Substitutions in a minibinder against a Mor transcription activator domain-containing protein

The target is a Mor transcription activator domain-containing protein.

Target sequence: MKEIRSQQIRRRNNMLSELAELIVEAFVRNGIPREKAVPESEEVAFQLHRRWAGLTFVFPVKDDLARKRLELHILQRYDGSNADKLVQEFGISEGLIYEIVRKHRRQRKDQMTLFDPAA

Starting binder sequence: SPPLPLDFNKEYTVLQYFELVDKLVSAYLNETDPERRKLLKELIGPTAMVAHMARFKGIPDDTKLKFKSVDDMKAYADKLKQ

The predicted pose of the binder on its target:
């Protein structure tokens, strides 16, 4: 099992949040309770925020859990006409929203074929 | 005063930059001089950013990197983002 390699490619759904979490983990490893480490780490990450503000990040294809969390949020929120709001809120492209919706329709179709071939 | 855990102009691997984040945090937490505490805290973010961005872009852990300043580290991370 290749646990170390898979840990390295895990979960990069928000670059600033992942940076803050990396720093939180360093504080916790050095004996600071997590509730105290979080505000320190957020302050450090905020110093970088202006440089990154307004930039669109494309999620890595192989960051499965971060991508799945984003997909769930989009699917819960998407109503057929609010893609532009979701672009603004999540900082992703409109094309990615439509790909998420298309992927969901394919997954539903595949599941229905397993249990009910009426797809 | 003791030297900073990060020595500008010294080569470190990508993996060593991840290790430097811990060393900088440890030094920051143990430092009593307010000006040195501020300096150590200011190094944590850019060091973590370089390490994280390098791995995110698939730069091998054993790749050697050298930076002359915090601004140099930020420029490297910005270049990788593109």
């Amino acid at each position: 099992m290749k646990e170390i390699r898979s840990q390295q490619i895990r979960r990069r759904n928000n670059m600033l949040s992942e940076l803050a979490e990396l720093i939180v983990e360093a504080f916790v490893r050095n004996g600071i309770p997590r509730e105290k480490a979080v505000p320190e780490s957020e302050e450090v990450a905020f110093q970088l925020h202006r440089r990154w503000a307004g930039l669109t990040f494309v999620f890595p294809v192989k960051d499965d859990l971060a991508r799945k969390r984003l997909e769930l949020h989009i699917l819960q929120r998407y109503d057929g006409s609010n893609a532009d709001k979701l672009v603004q809120e999540f900082g992703i492209s409109e094309g990615l929203i439509y790909e998420i919706v298309r992927k969901h329709r394919r997954q539903r179709k595949d599941q229905m074929t397993l249990f009910d071939p009426a797809a | 005063s003791p030297p900073l855990p990060l020595d500008f102009n010294k080569e470190y691997t990508v993996l060593q930059y991840f290790e430097l984040v811990d060393k900088l945090v440890s030094a920051y937490l143990n430092e009593t001089d307010p000006e040195r505490r501020k300096l150590l805290k200011e190094l944590i973010g850019p060091t973590a950013m370089v390490a994280h961005m390098a791995r995110f872009k698939g730069i091998p852990d054993d790749t050697k990197l050298k930076f002359k300043s915090v601004d140099d580290m930020k420029a490297y991370a910005d270049k990788l983002k593109q």

All structures and outcomes here are computed predictions, and none comes from a binding experiment.

1. Problem: What happens when the starting binder takes valine 25 to leucine, tyrosine 28 to asparagine and leucine 29 to glutamate? Solution: The mutant is predicted to impair binding, so the start remains the running best. All three original residues lie on the binder's first helix and touch target Phe27, while Tyr28 also hydrogen-bonds to target Glu40. The mutant cannot be placed reliably, perhaps because polar side chains cover Phe27 poorly.

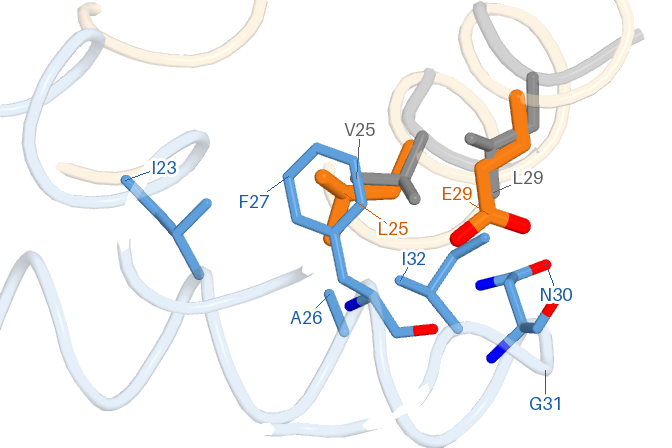
Valine 25 to leucine and leucine 29 to glutamate, overlaid on the earlier pose near target Phe27 and Ile32, with old side chains gray, new ones orange and target residues blue. These views use one predicted model apiece and draw its polar contacts as dashes; a bond that most other predictions lack is treated as absent in the text.

2. Problem: How does the binder fare with tyrosine 28 to leucine and alanine 48 to leucine? Solution: The calculation disfavors the pair, and it is dropped. Leucine cannot make Tyr28's hydrogen bond to target Glu40, and it may crowd the spot where Ala48, on the binder's second helix, meets target Ile23. Without a dependable model of the complex, both explanations are tentative.

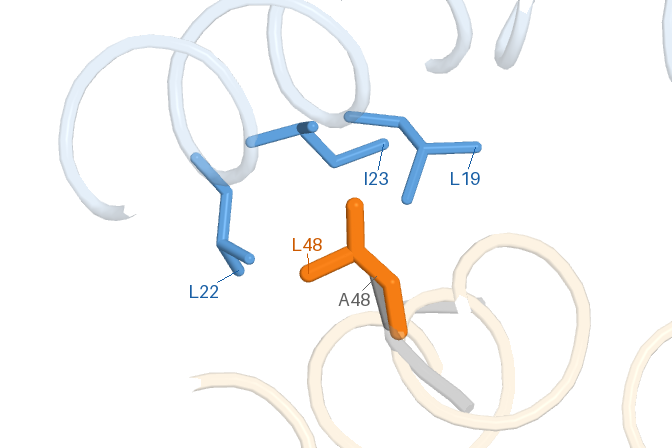
Alanine 48 to leucine, overlaid on the earlier pose beside target Leu19, Leu22 and Ile23.

3. Problem: What follows from lysine 41 to arginine and isoleucine 44 to glutamine in the binder's second helix? Solution: These substitutions are predicted to impair binding, and neither is kept. Lys41 forms salt bridges with target Glu40 and Glu43, and Ile44 rests against target Ile23. Arginine preserves the charge, whereas glutamine brings a polar group to a hydrophobic contact, but the mutant's placement is too uncertain to show what goes amiss.

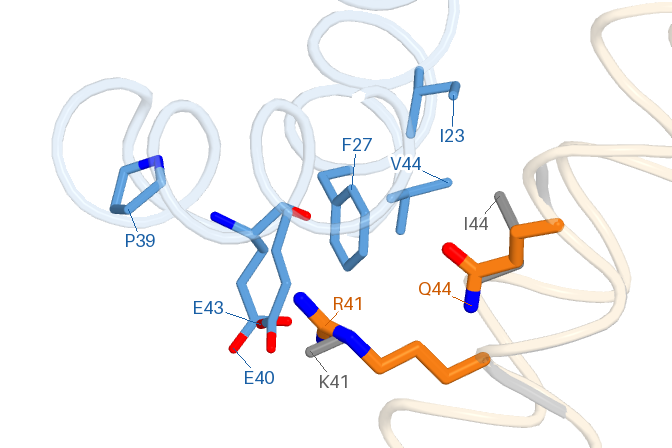
Lysine 41 to arginine and isoleucine 44 to glutamine, overlaid on the earlier pose near target Ile23, Glu40 and Glu43.

4. Problem: What if the binder takes isoleucine 44 to methionine and lysine 74 to glutamate? Solution: The mutant is predicted to improve binding greatly and becomes the running best. Where Ile44 touches target Ile23, the longer, flexible Met44 reaches target Phe27 and Val44. On the binder's third helix, Glu74 replaces a positive charge beside target Arg51 with a salt bridge. Both changes make chemical sense, but their shares cannot be separated.

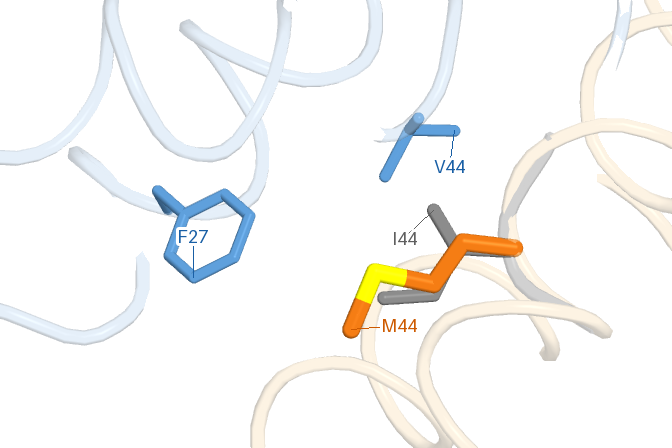
Isoleucine 44 to methionine beside target Phe27 and Val44, with the old binder overlaid on the new pose.

5. Problem: How does the binder respond to aspartate 22 to glutamate, tyrosine 28 to histidine and proline 46 to tyrosine? Solution: The set is strongly disfavored by the calculation and is discarded. Glu22 preserves the salt bridge to target Arg29, and Tyr46 makes fuller contact with target Leu48. His28 still touches target Phe27 but loses the hydrogen bond to target Glu40, a plausible cost. Binder His52 also leaves target Met15.

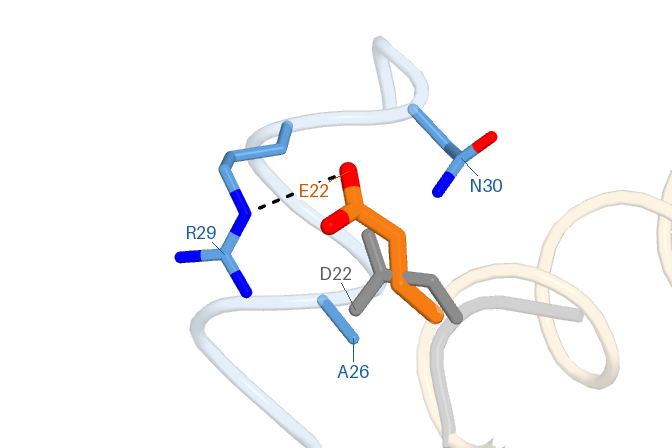
Aspartate 22 to glutamate beside target Ala26, Arg29 and Asn30.

6. Problem: What do methionine 44 to valine, methionine 49 to phenylalanine and glutamate 74 to tryptophan do to the binder? Solution: They are predicted to impair binding severely, so mutant 4 stands. The short Val44 gives up target Phe27 and Val44 and only grazes target Ile23, which may leave a gap. Phe49 retains methionine's partners, target Leu19, Leu48 and Trp52. Trp74 trades its salt bridge for contact with target Leu48, and binder Asp78 loses a hydrogen bond to target Trp52. No single substitution can be blamed.

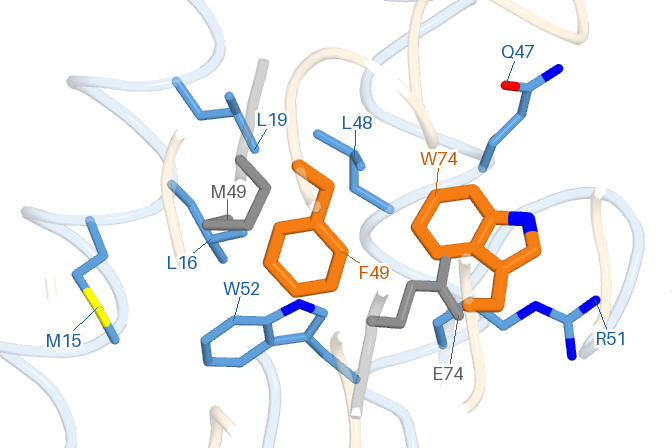
Methionine 49 to phenylalanine and glutamate 74 to tryptophan near target Leu19, Leu48, Arg51 and Trp52.

7. Problem: What comes of leucine 29 to alanine, methionine 49 to glutamine and valine 70 to isoleucine in the binder? Solution: The calculation heavily disfavors this mutant, and it is set aside. No trustworthy complex emerges. Alanine probably falls short of target Phe27 and Ile32, and polar glutamine seems ill suited to target Leu19, Leu48 and Trp52. The original Val70 only brushes target Arg51.

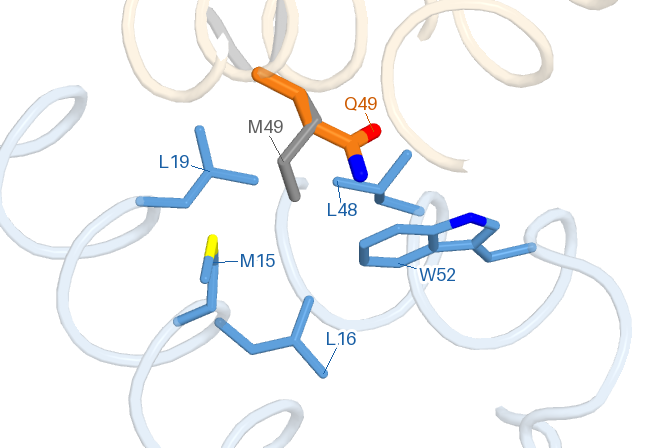
Methionine 49 to glutamine, overlaid on the earlier pose among target Leu19, Leu48 and Trp52.

8. Problem: What is the effect of binder proline 46 to alanine alone? Solution: It is predicted to impair binding, and proline stays. Either residue makes only marginal contact with target Leu48, so the local contacts do not explain the result. Binder Lys41 loses its packing against target Glu43, which could reflect a subtle change in the shape of the second helix.

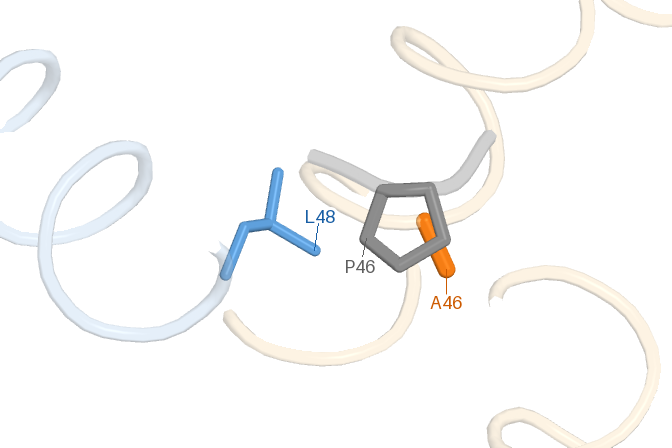
Proline 46 to alanine beside target Leu48.

9. Problem: How does the binder fare with valine 25 to isoleucine, serine 26 to aspartate and methionine 44 to isoleucine? Solution: A large impairment of binding is predicted, and none is retained. In the running best, Val25 nestles against target Ala26, Phe27 and Asn30, while Ser26 hardly reaches Asn30. Extra bulk there, or losing Met44's reach to target Phe27 and Val44, could be responsible, but the mutant's position is unresolved.

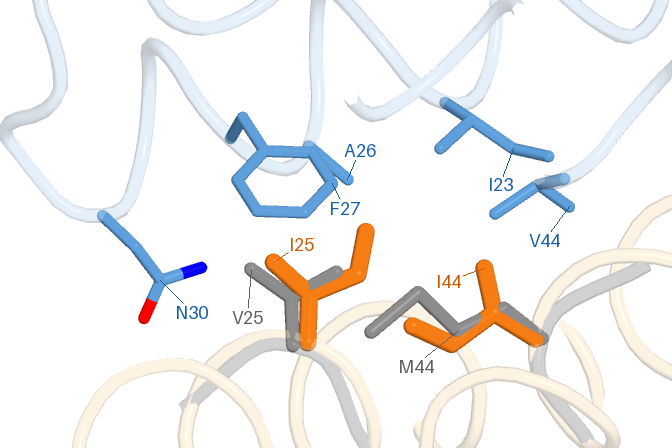
Valine 25 to isoleucine and methionine 44 to isoleucine, overlaid on the earlier pose near target Ala26, Phe27 and Val44.

10. Problem: What happens with binder alanine 48 to glutamate? Solution: The substitution is strongly disfavored by the calculation, so alanine remains. Its methyl group sits against target Ile23, near target Leu19 and Leu22. The mutant finds no convincing fit, probably because a larger, charged side chain is hard to accommodate on this hydrophobic patch.

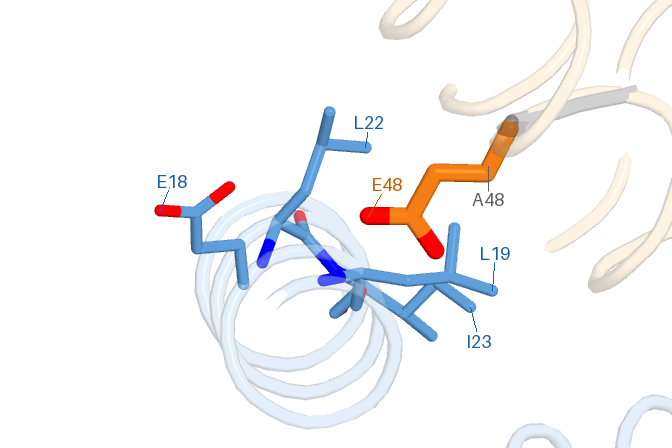
Alanine 48 to glutamate, overlaid on the earlier pose near target Glu18, Leu19, Leu22 and Ile23.

11. Problem: What does binder tyrosine 28 to histidine do by itself? Solution: It is predicted to impair binding sharply, and tyrosine is kept. Tyr28 lies against target Phe27 and Glu40 and hydrogen-bonds to the latter. The mutant has no reliable placement, but the shorter histidine probably cannot do both jobs. This substitution could be enough to account for mutant 5.

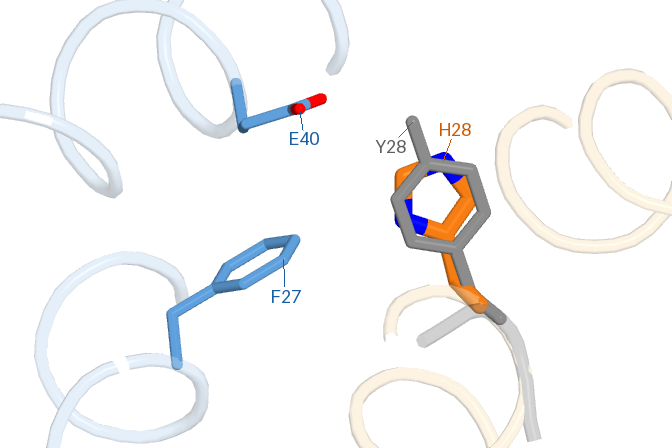
Tyrosine 28 to histidine, overlaid on the earlier pose beside target Phe27 and Glu40.

12. Problem: What if the binder takes leucine 29 to phenylalanine and valine 70 to alanine? Solution: The calculation strongly disfavors the pair, leaving the running best unchanged. A rigid ring may not fit where Leu29 meets target Phe27 and Ile32, and trimming Val70, which scarcely meets target Arg51, might loosen the binder itself. The modelled complex is too uncertain to decide.

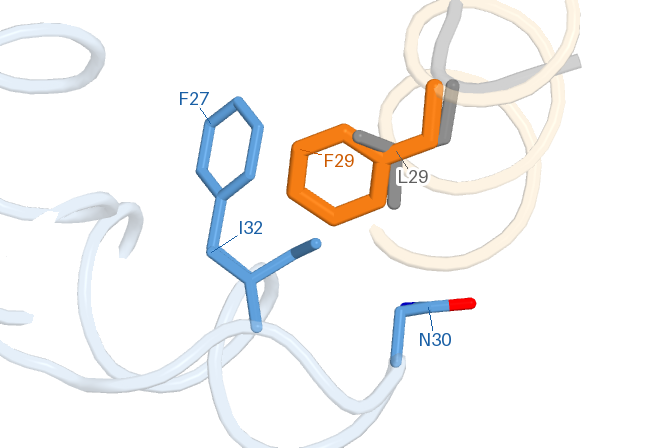
Leucine 29 to phenylalanine, overlaid on the earlier pose near target Phe27, Asn30 and Ile32.

13. Problem: What is the effect of binder glutamate 74 to tryptophan alone? Solution: It is predicted to improve binding and joins Met44 in the running best. Glu74 engages only target Arg51, whereas the broad indole ring spans target Leu48, Arg51 and Trp52. That coverage apparently outweighs losing both the salt bridge and the contact between binder Ala48 and target Ile23. Mutant 6 therefore probably suffers from its other substitutions.

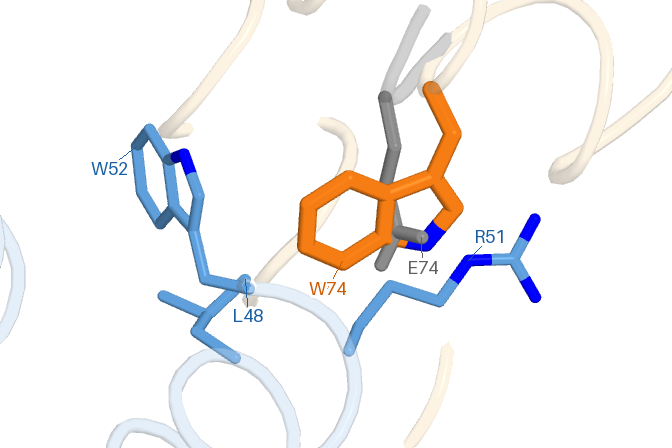
Glutamate 74 to tryptophan beside target Leu48, Arg51 and Trp52.

14. Problem: How does the binder respond to tyrosine 28 to histidine with alanine 48 to isoleucine? Solution: The mutant is heavily disfavored by the calculation and is dropped. Ile48 makes fuller contact with target Leu19, Leu22 and Ile23, but the binder shifts and its Phe18 leaves Leu22. His28 again lacks the hydrogen bond to target Glu40. More contact at one site need not make a better interface.

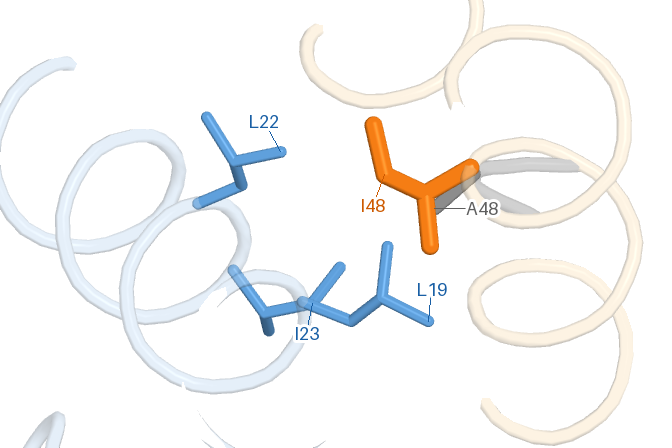
Alanine 48 to isoleucine near target Leu19, Leu22 and Ile23, with the old binder overlaid on the new pose.

15. Problem: What comes of phenylalanine 56 to lysine, tryptophan 74 to tyrosine and lysine 81 to arginine in the binder? Solution: The calculation favors this mutant, and all three enter the running best. Lys56 keeps phenylalanine's contact with target Met15 and adds a salt bridge to target Glu18. Tyr74 covers the same residues as tryptophan, and Arg81 settles against target Trp52, which lysine only skims. Any of them could contribute.

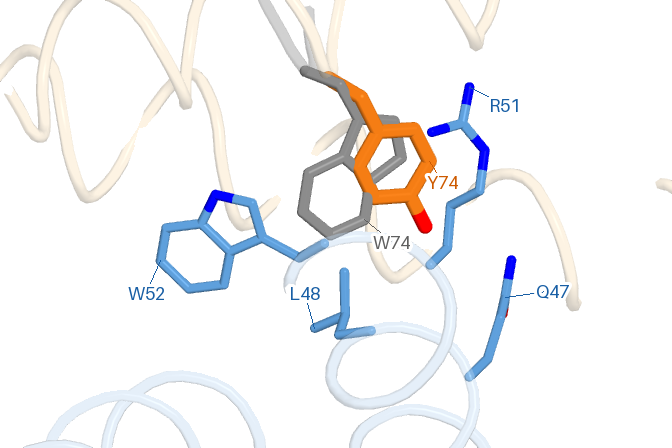
Tryptophan 74 to tyrosine beside target Gln47, Leu48, Arg51 and Trp52.

16. Problem: What happens with binder tyrosine 74 to glutamate? Solution: It is predicted to impair binding greatly, so tyrosine stays. The salt bridge to target Arg51 returns, but this position loses target Leu48 and Trp52, and binder Met53 also parts from Trp52. A new contact between binder Val21 and target Leu22 does not compensate. As in mutant 13, aromatic coverage seems worth more here than charge pairing.

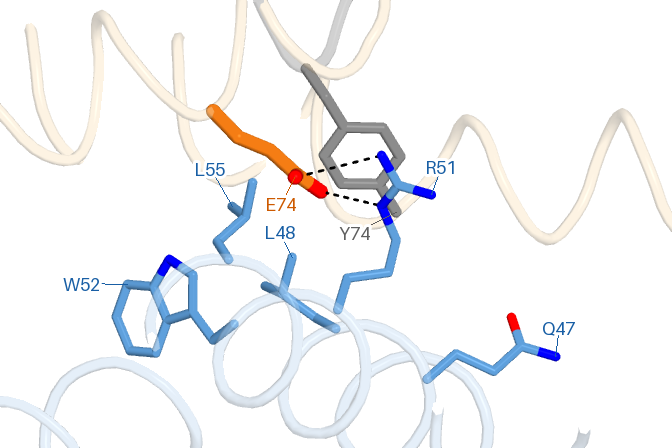
Tyrosine 74 to glutamate near target Leu48, Arg51 and Trp52.

17. Problem: What follows from binder lysine 41 to glycine? Solution: The substitution is disfavored by the calculation and is not kept. Lys41 lays its chain along target Glu40, Glu43 and Val44 and pairs its charge with both glutamates. Glycine holds no lasting contact, and binder Tyr28 loses its packing against Glu40. These losses presumably outweigh contacts gained elsewhere with target Leu22 and Ile23.

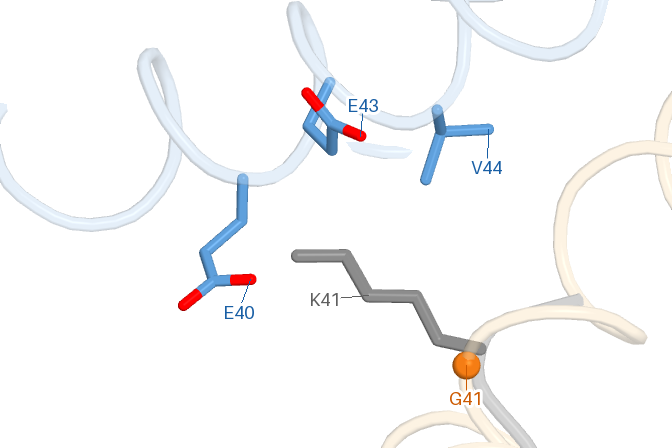
Lysine 41 to glycine beside target Glu40, Glu43 and Val44.

18. Problem: What does binder leucine 29 to threonine do? Solution: Predicted binding is essentially unchanged, and the running best keeps leucine. Thr29 touches the same target residues, Phe27 and Ile32, perhaps through its methyl group. A smaller, partly polar side chain thus appears acceptable when those contacts survive.

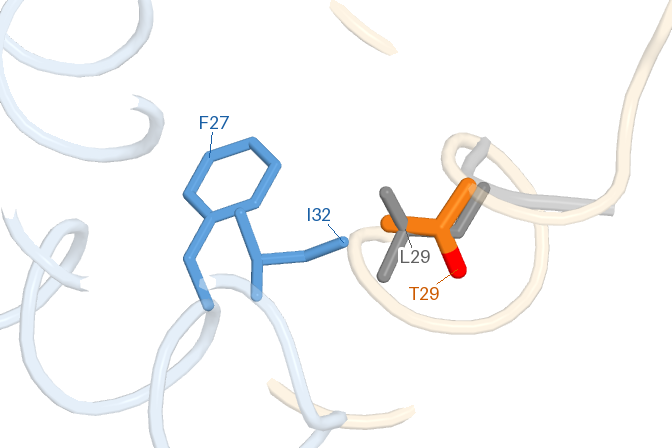
Leucine 29 to threonine beside target Phe27 and Ile32, with the old binder overlaid on the new pose.

19. Problem: How does the binder fare with tyrosine 28 to serine and methionine 49 to isoleucine? Solution: The pair is predicted to impair binding severely and is discarded. Ser28 lets go of target Phe27 and Glu40, while Ile49 keeps target Leu19 and Trp52 but misses Leu48. Binder Lys41 also stops packing against its target partners. Both substitutions shorten a side chain's reach, so both may matter.

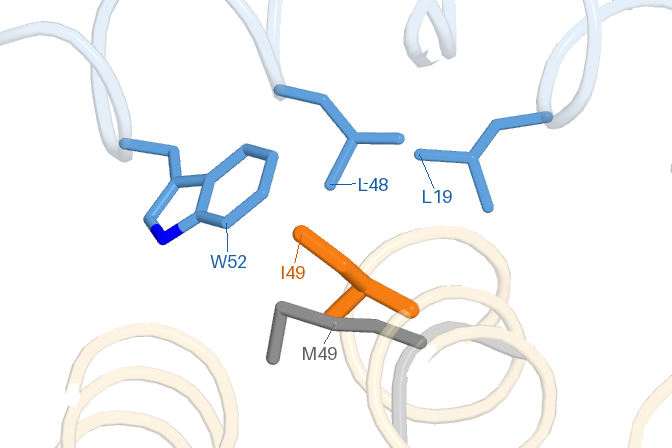
Methionine 49 to isoleucine among target Leu19, Leu48 and Trp52.

The best design overall is mutant 15, which is predicted to improve binding greatly over the start. It carries isoleucine 44 to methionine, phenylalanine 56 to lysine, lysine 74 to tyrosine and lysine 81 to arginine, and its interface is modelled with confidence.

Final binder sequence: SPPLPLDFNKEYTVLQYFELVDKLVSAYLNETDPERRKLLKELMGPTAMVAHMARKKGIPDDTKLKFKSVDDMYAYADKLRQ

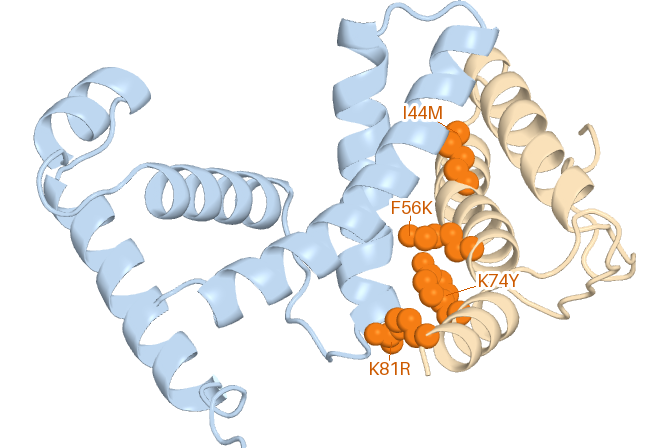
The whole final complex, with the target pale blue, the binder pale orange and side chains that differ from the start as orange spheres.

The predictions favor a binder that covers the target's hydrophobic helix faces and pairs with the charges around them. Single substitutions give the clearest guidance: tyrosine at binder position 28 for target Phe27 and Glu40, lysine at 41 for target Glu40 and Glu43, and a large aromatic ring at 74 for target Leu48, Arg51 and Trp52. They also favor keeping binder Pro46 and Ala48, while position 29 accepts leucine or threonine.

Combined substitutions suggest, less firmly, a compact valine at binder position 25, flexible methionines at 44 and 49 for the hydrophobic surface, lysine at 56 for target Glu18 and arginine at 81 for target Trp52. In the final model, binder Asp22 and Asp71 also form salt bridges with target Arg29 and Arg51, and binder His52 and Asp78 hydrogen-bond to target Glu18 and Trp52, respectively.

The predictions argue against shortening binder Tyr28, removing the Lys41 side chain, exchanging the ring at 74 for a salt bridge, or putting a negative charge at 48. Bulky hydrophobic residues at 48 and replacements for either methionine also look unfavorable, although they appear only alongside other substitutions.